A minibinder for an anti-sigma F factor antagonist

The starting design is a helical minibinder of 70 residues, modelled with its second and fourth helices against the anti-sigma F factor antagonist from Eubacteriales. All structures and binding outcomes described here are computed, not measured.

Target sequence: MQLKFNVEDGCLIVEMHGELDHHSAEGVRIKVDNKIEELGVNKLIFDFTGVNFMDSSGIGVIIGRYKKLKDYDGKVAVVNLKPQIKKIFELSGLFKILNEYKTVQEALLSL

Starting design: MSVEEIRRIIKEKIRSIKGADEDQIDFAEFSVDELNEEQLIKVLKVLEYRDRGKPGFMEDLAKFLLDLLQ

Computed backbone of the complex, before any changes:
Amino acid sequence: MQLKFNVEDGCLIVEMHGELDHHSAEGVRIKVDNKIEELGVNKLIFDFTGVNFMDSSGIGVIIGRYKKLKDYDGKVAVVNLKPQIKKIFELSGLFKILNEYKTVQEALLSL
Amino acid sequence: MSVEEIRRIIKEKIRSIKGADEDQIDFAEFSVDELNEEQLIKVLKVLEYRDRGKPGFMEDLAKFLLDLLQ
Repeated sequence: MQLKFNVEDGCLIVEMHGELDHHSAEGVRIKVDNKIEELGVNKLIFDFTGVNFMDSSGIGVIIGRYKKLKDYDGKVAVVNLKPQIKKIFELSGLFKILNEYKTVQEALLSL
Repeated sequence: MSVEEIRRIIKEKIRSIKGADEDQIDFAEFSVDELNEEQLIKVLKVLEYRDRGKPGFMEDLAKFLLDLLQ
């Protein structure tokens, strides 16, 4: 799993490439949490452009960041979901706690 | 026993699983909040009657929870 971090309009944008699963989840969690603390942001956009597979550990990473940022009146969005990933979000109920947008720019306008 | 009390008991058992990581627990607890009473009883039986210390138990629980959510 490779991560690229960008900051735009006070949002941390996490571009992900690889599988978001039980092998990569801990590394993603630690790196994202470190960046949140370093930058002092409370808005997070997960960019799934390079993600074709996600398991329950990956779902847990998303939920955990939502819980963390909720304590700071923050928000979490997801963008660029491929159909198979979007189905996982739908079936797991994740869209009850976060919003999907098609692009990073759309998410930035809505957060 | 209320549905909410069943959820609380299940979450306590999940948190006690040796070797469970933070992300696995976060997924499992979120899933438990989405399940109905019939499904929660199935989860409670798995937690009571399976060896929760067995390697791979959390992975098996996660698969079971995903199947219930579908």

On the binder's second helix, Phe27 and Phe30 lie against a largely nonpolar target surface that includes Ile59, Ile63, Leu94 and Ile97. Around them, binder Glu22 and Asp23 form salt bridges with target Arg29, binder Asp26 and Glu29 with target Lys67, and binder Glu34 with target Lys96. Binder Leu69 and Gln70 rest on target Ser92 and Leu91, respectively. Mutations are always in the binder, and each trial is compared with the parent sequence, the best design up to that point.

Trial 1 is Ser16Ala/Ala62Asn. Ser16, in the first helix, has no lasting target contact, and Ala62, in the fourth, grazes target Ser56. The variant is predicted to bind more tightly and becomes the parent sequence. Contacts at both positions are unchanged, so they neither explain the gain nor show which mutation supplies it.

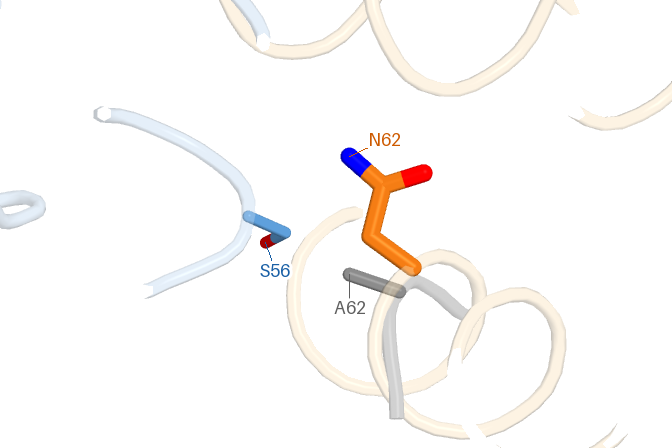
Ala62Asn beside target Ser56, with the old side chain in gray, the new one in orange and target residues in blue. Each close-up shows one of several predicted models, with close polar atoms joined by dashes; the text counts only contacts that most of the models share.

Trial 2, Asp23Glu, lengthens a side chain that pairs with target Arg29 and lies against Gly60 and Val61. Computed binding goes down, and Asp23 stays. The glutamate keeps these contacts and adds target Ala25, so the cause is unclear; its extra methylene may fit poorly so close to the target helix.

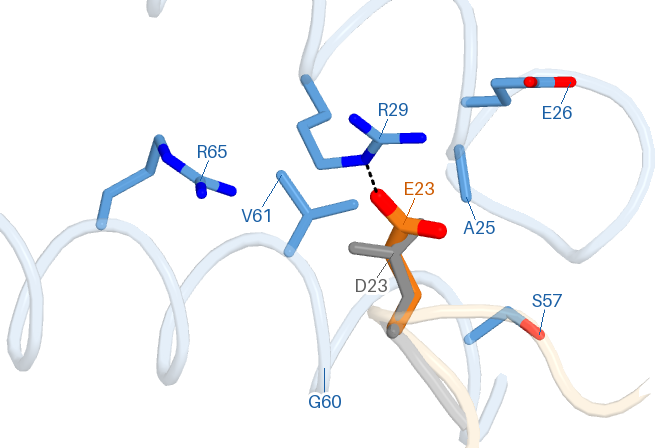
Asp23Glu with target Ala25, Arg29, Gly60, Val61 and Arg65.

Trial 3 combines Phe27Trp/Glu34Lys. Phe27 sits on target Ser56 and Ile59, while Glu34 pairs with target Lys96. The modelled interaction gets much weaker, and both mutations are dropped. Trp27 additionally reaches target Ser92, but Lys34 puts a positive charge beside target Lys96, and binder Glu29 loses its salt bridge. Repulsion is a plausible cause, although the bulkier ring may also contribute.

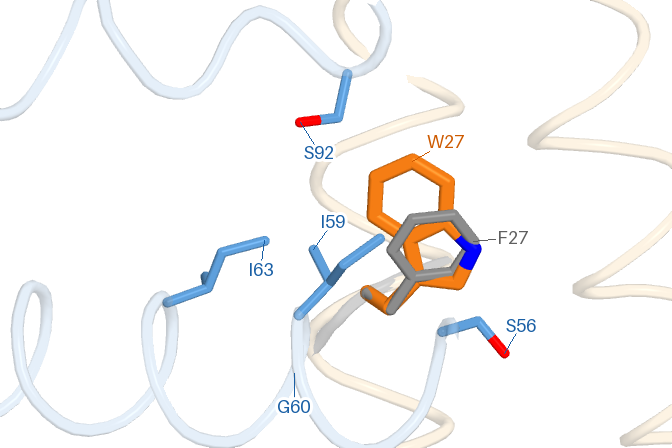
Phe27Trp among target Ser56, Ile59, Gly60, Ile63 and Ser92.

Trial 4, Asp26Asn/Phe27Ile, alters the aspartate paired with target Lys67 and the ring over target Ser56 and Ile59. This variant is predicted to bind far more weakly and is discarded. It cannot be placed reliably on the target. Losing the charge, trading a flat ring for a branched side chain, or both could be responsible.

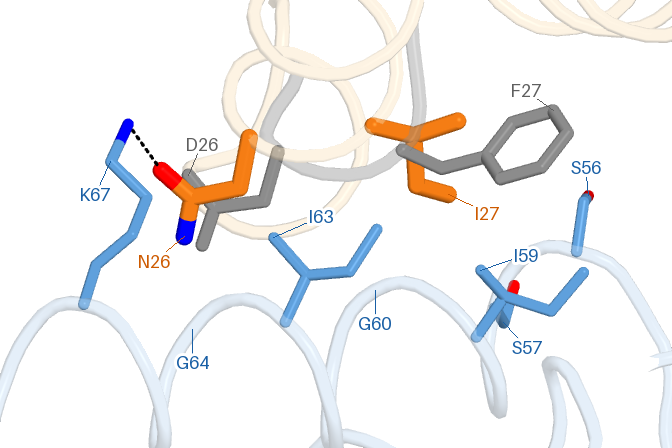
Asp26Asn/Phe27Ile near target Ser56, Ile59, Gly60 and Lys67.

In trial 5, Asp23Leu/Asp26Phe puts hydrophobic groups in place of the partners of target Arg29 and Lys67. Computed binding falls sharply, and the parent sequence is retained. No dependable binding arrangement emerges. This basic stretch of the target probably needs acidic partners, though the two mutations cannot be judged separately.

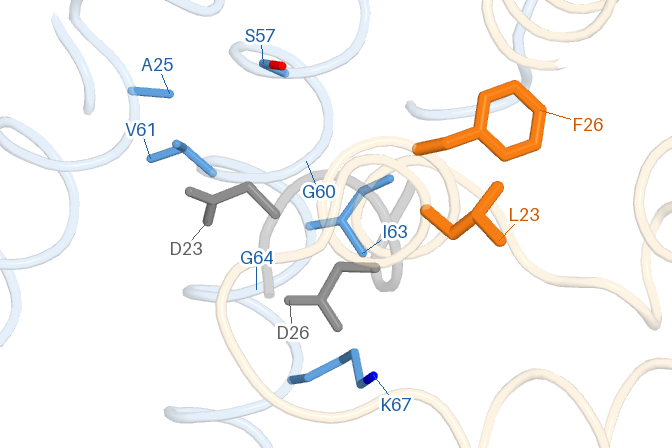
Asp23Leu/Asp26Phe, laid onto the parent's pose, near target Gly60, Val61 and Lys67.

Trial 6 makes Tyr49His in the third helix, where the tyrosine has no consistent target contact. The modelled interaction is essentially unchanged, and Tyr49 is kept. Histidine does not engage the target either, which fits a position outside the interface.

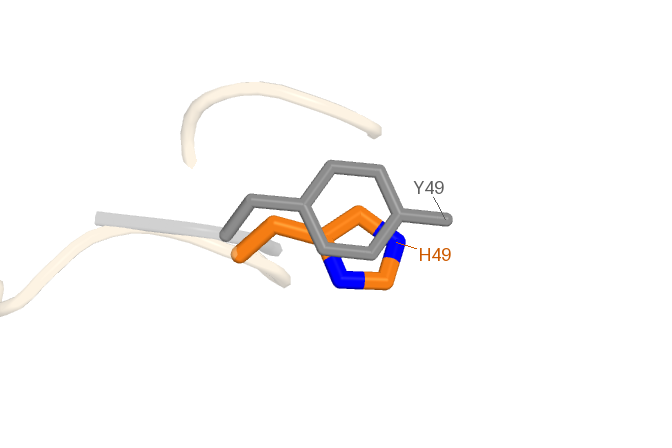
Tyr49His, with no target residue close enough to be drawn.

Trial 7, Lys63Glu, reverses the charge of a fourth-helix residue that holds no stable contact with the target. The design is predicted to bind more tightly and becomes the parent sequence. Glu63 hydrogen-bonds to target Ser56, including its backbone. Binder Leu66 settles onto target Asp55 and Ser56, and binder Asp26 packs against target Lys67, while binder Glu22 loses its salt bridges. A carboxylate accepts hydrogen bonds that lysine cannot, and these appear to outweigh the nearby negative charge of target Asp55.

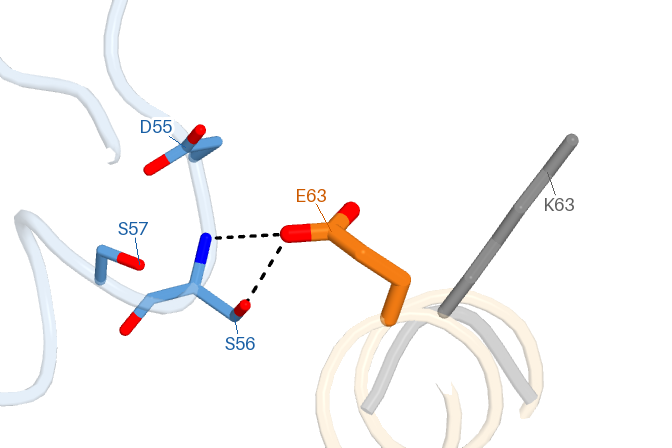
Lys63Glu beside target Asp55, Ser56 and Ser57.

Trial 8, Phe30Tyr, adds a hydroxyl to the ring lying among target Ile63, Ser92, Gly93, Leu94 and Ile97. Computed binding stays about level, and Phe30 remains. Tyrosine hydrogen-bonds to the target backbone at residues 92 to 94, but binder Glu34 and Leu66 each lose a packing contact. The new bonds may only repay these losses and the cost of taking the hydroxyl out of water.

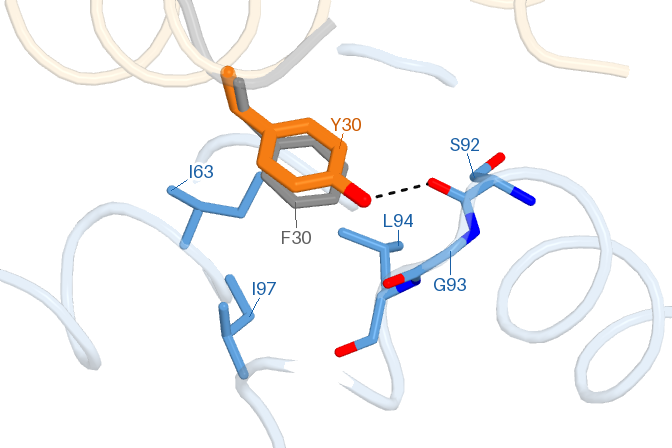
Phe30Tyr with target Ile63, Ser92, Gly93, Leu94 and Ile97.

Trial 9 applies Asp23Glu to the current parent sequence, in which Asp23 bridges both Arg29 and Arg65 of the target and touches Gly60. The modelled interaction weakens greatly, and the mutation is rejected. Glu23 pairs only with Arg29, and binder Asp26 and Phe30 lose some packing, although binder Glu22 regains a salt bridge. The shorter side chain seems better placed to serve both arginines.

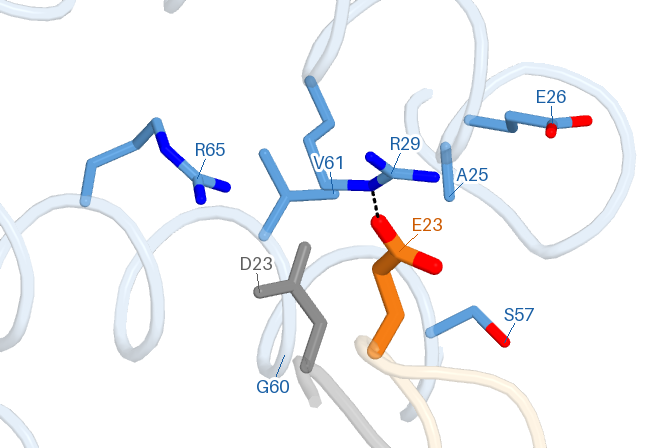
Asp23Glu near target Arg29, Gly60, Val61 and Arg65.

Trial 10 is Asn62Lys, at a residue that only brushes target Ser56. The variant is predicted to bind much more weakly and is not carried forward. Lys62 packs against that serine and hydrogen-bonds to target Ser57, but binder Glu63 loses its bond to the Ser56 backbone. The long, positive side chain probably disturbs its neighbor's more valuable interaction.

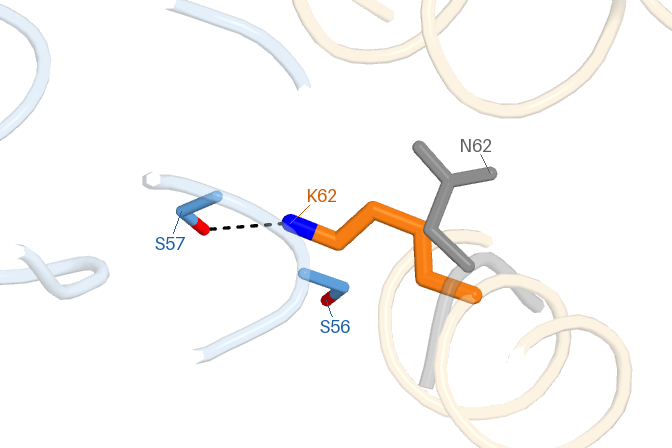
Asn62Lys beside target Ser56 and Ser57.

Trial 11, Glu63Gln/Gln70Phe, changes the residue bonded to target Ser56 and the terminal residue resting on target Leu91. Computed binding goes down, so neither mutation is kept. Phe70 spreads over target Ile88, Leu91 and Ser92, but Gln63 makes no persistent contact, and binder Asp23 gives up target Arg65 as binder Glu22 regains both arginines. The missing hydrogen bonds are a likely cause, though the effect of Phe70 alone is unknown.

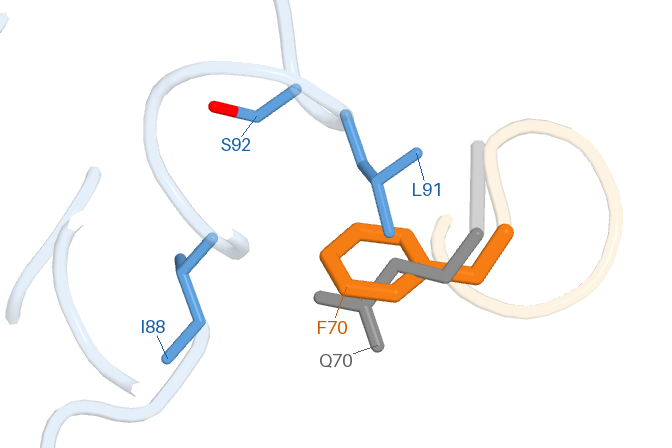
Gln70Phe with target Ile88, Leu91 and Ser92.

Trial 12, Glu59Gln, neutralizes a fourth-helix residue that lies against target His22. The modelled interaction gets stronger, and this variant becomes the parent sequence. Gln59 keeps the same contact, leaving the gain without a direct explanation. Removing a negative charge near binder Glu63 and target Asp55 may ease repulsion.

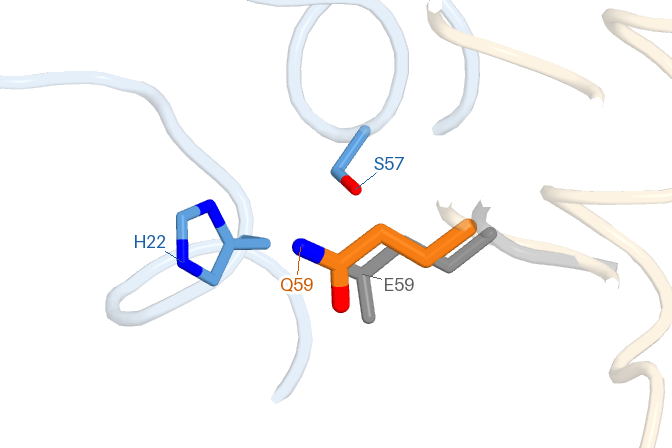
Glu59Gln near target His22 and Ser57.

Trial 13 introduces Asp23Glu alongside Gln59, with Asp23 still holding target Arg29 and Arg65. Computed binding drops steeply, and the aspartate is retained. Glu23 touches more target residues but gives up Arg65, while binder Glu22 pairs with both arginines and binder Gln59 leaves target His22. The extra length again appears to unsettle the fit.

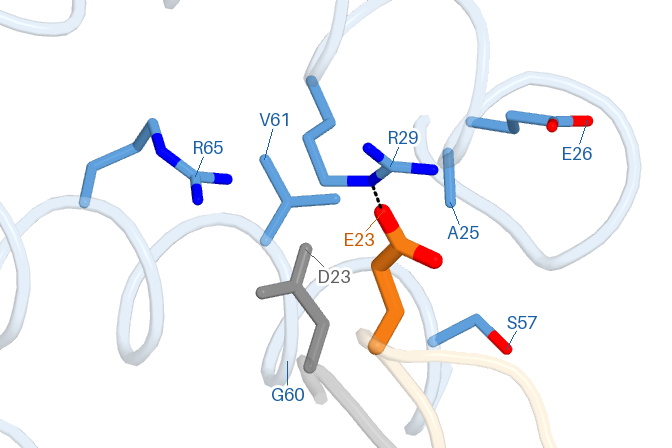
Asp23Glu with target Ala25, Arg29, Ser57, Gly60, Val61 and Arg65.

Trial 14 makes Asn62Lys in the same parent sequence, where the asparagine still skims target Ser56. It is predicted to bind far more weakly and is set aside. Lysine again bonds to target Ser57 while binder Glu63 loses its backbone hydrogen bond, and binder Gln59 also slips off target His22. The repetition supports the idea that lysine disrupts its neighbors.

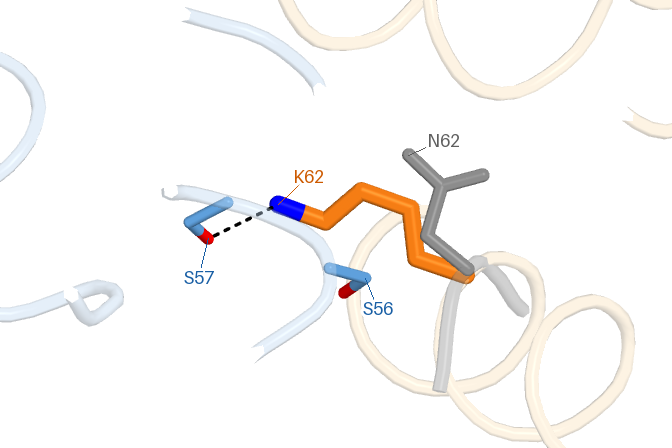
Asn62Lys next to target Ser56 and Ser57.

Trial 15, Asn62Ser, shortens that same side chain at the edge of target Ser56. The modelled interaction gets weaker, and Asn62 stays. Serine makes equally slight contact, and binder Gln59 even gains a hydrogen bond to target Ser57, so the contacts do not account for the preference.

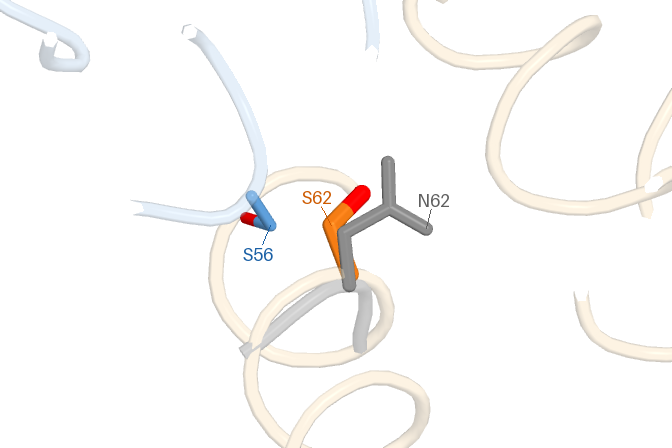
Asn62Ser beside target Ser56.

Trial 16, Glu63Val, replaces the carboxylate bonded to target Ser56 with a small hydrophobic group. Computed binding goes down sharply, and the mutation is rejected. Val63 has no stable contact, the binder shifts, and binder Asp23, Phe30 and Gln59 each lose a partner. This suggests that the Glu63 hydrogen bonds help position the whole interface.

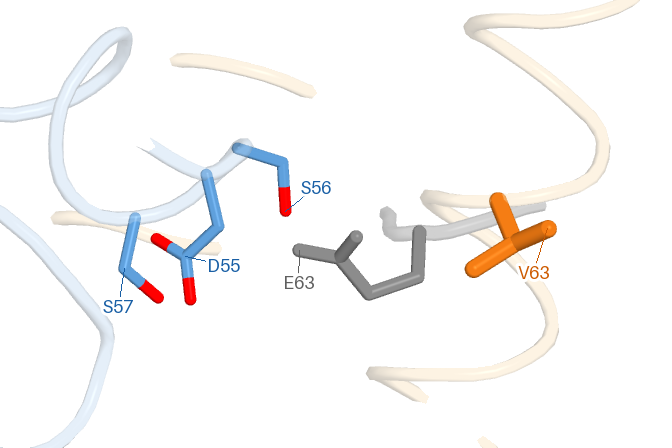
Glu63Val near target Asp55, Ser56 and Ser57.

The best design, from trial 12, carries Ser16Ala/Glu59Gln/Ala62Asn/Lys63Glu. It is predicted to bind far more tightly than the starting design, with a confidently modelled interface.

Final design: MSVEEIRRIIKEKIRAIKGADEDQIDFAEFSVDELNEEQLIKVLKVLEYRDRGKPGFMQDLNEFLLDLLQ

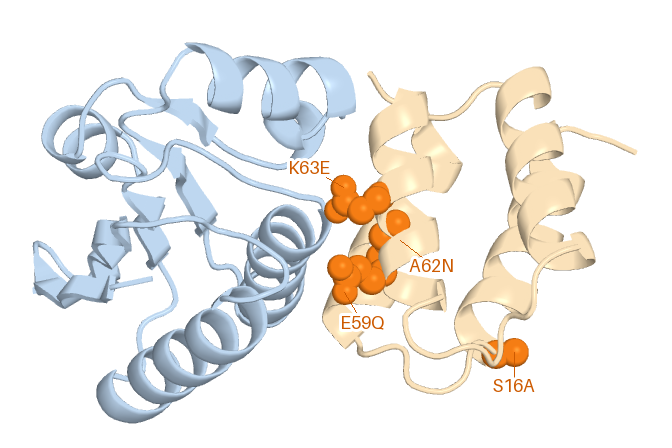
The final complex, with the target in pale blue, the binder in pale orange and side chains that differ from the start as orange spheres.

For this target, the predictions favor an aromatic center bordered by acidic residues on the binder's second helix. Phe27 and Phe30 cover target Ile59, Ile63, Leu94 and Ile97, with tyrosine tolerated at binder position 30. Binder position 23 favors the short aspartate for target Arg29 and Arg65, while binder Asp26 and Glu34 meet target Lys67 and Lys96; the evidence for these two and for Phe27 comes only from paired mutations. On the fourth helix, the predictions favor Glu63 bonded to target Ser56, neutral Gln59 against target His22 and asparagine at position 62, with Leu66, Leu69 and the terminal Gln70 adding packing. They argue against glutamate at binder position 23, lysine or serine at 62, loss of the carboxylate at 63, and removal or reversal of the charges facing the target's basic residues. Added contacts are not enough to raise predicted binding when they displace the interactions that hold the binder in position.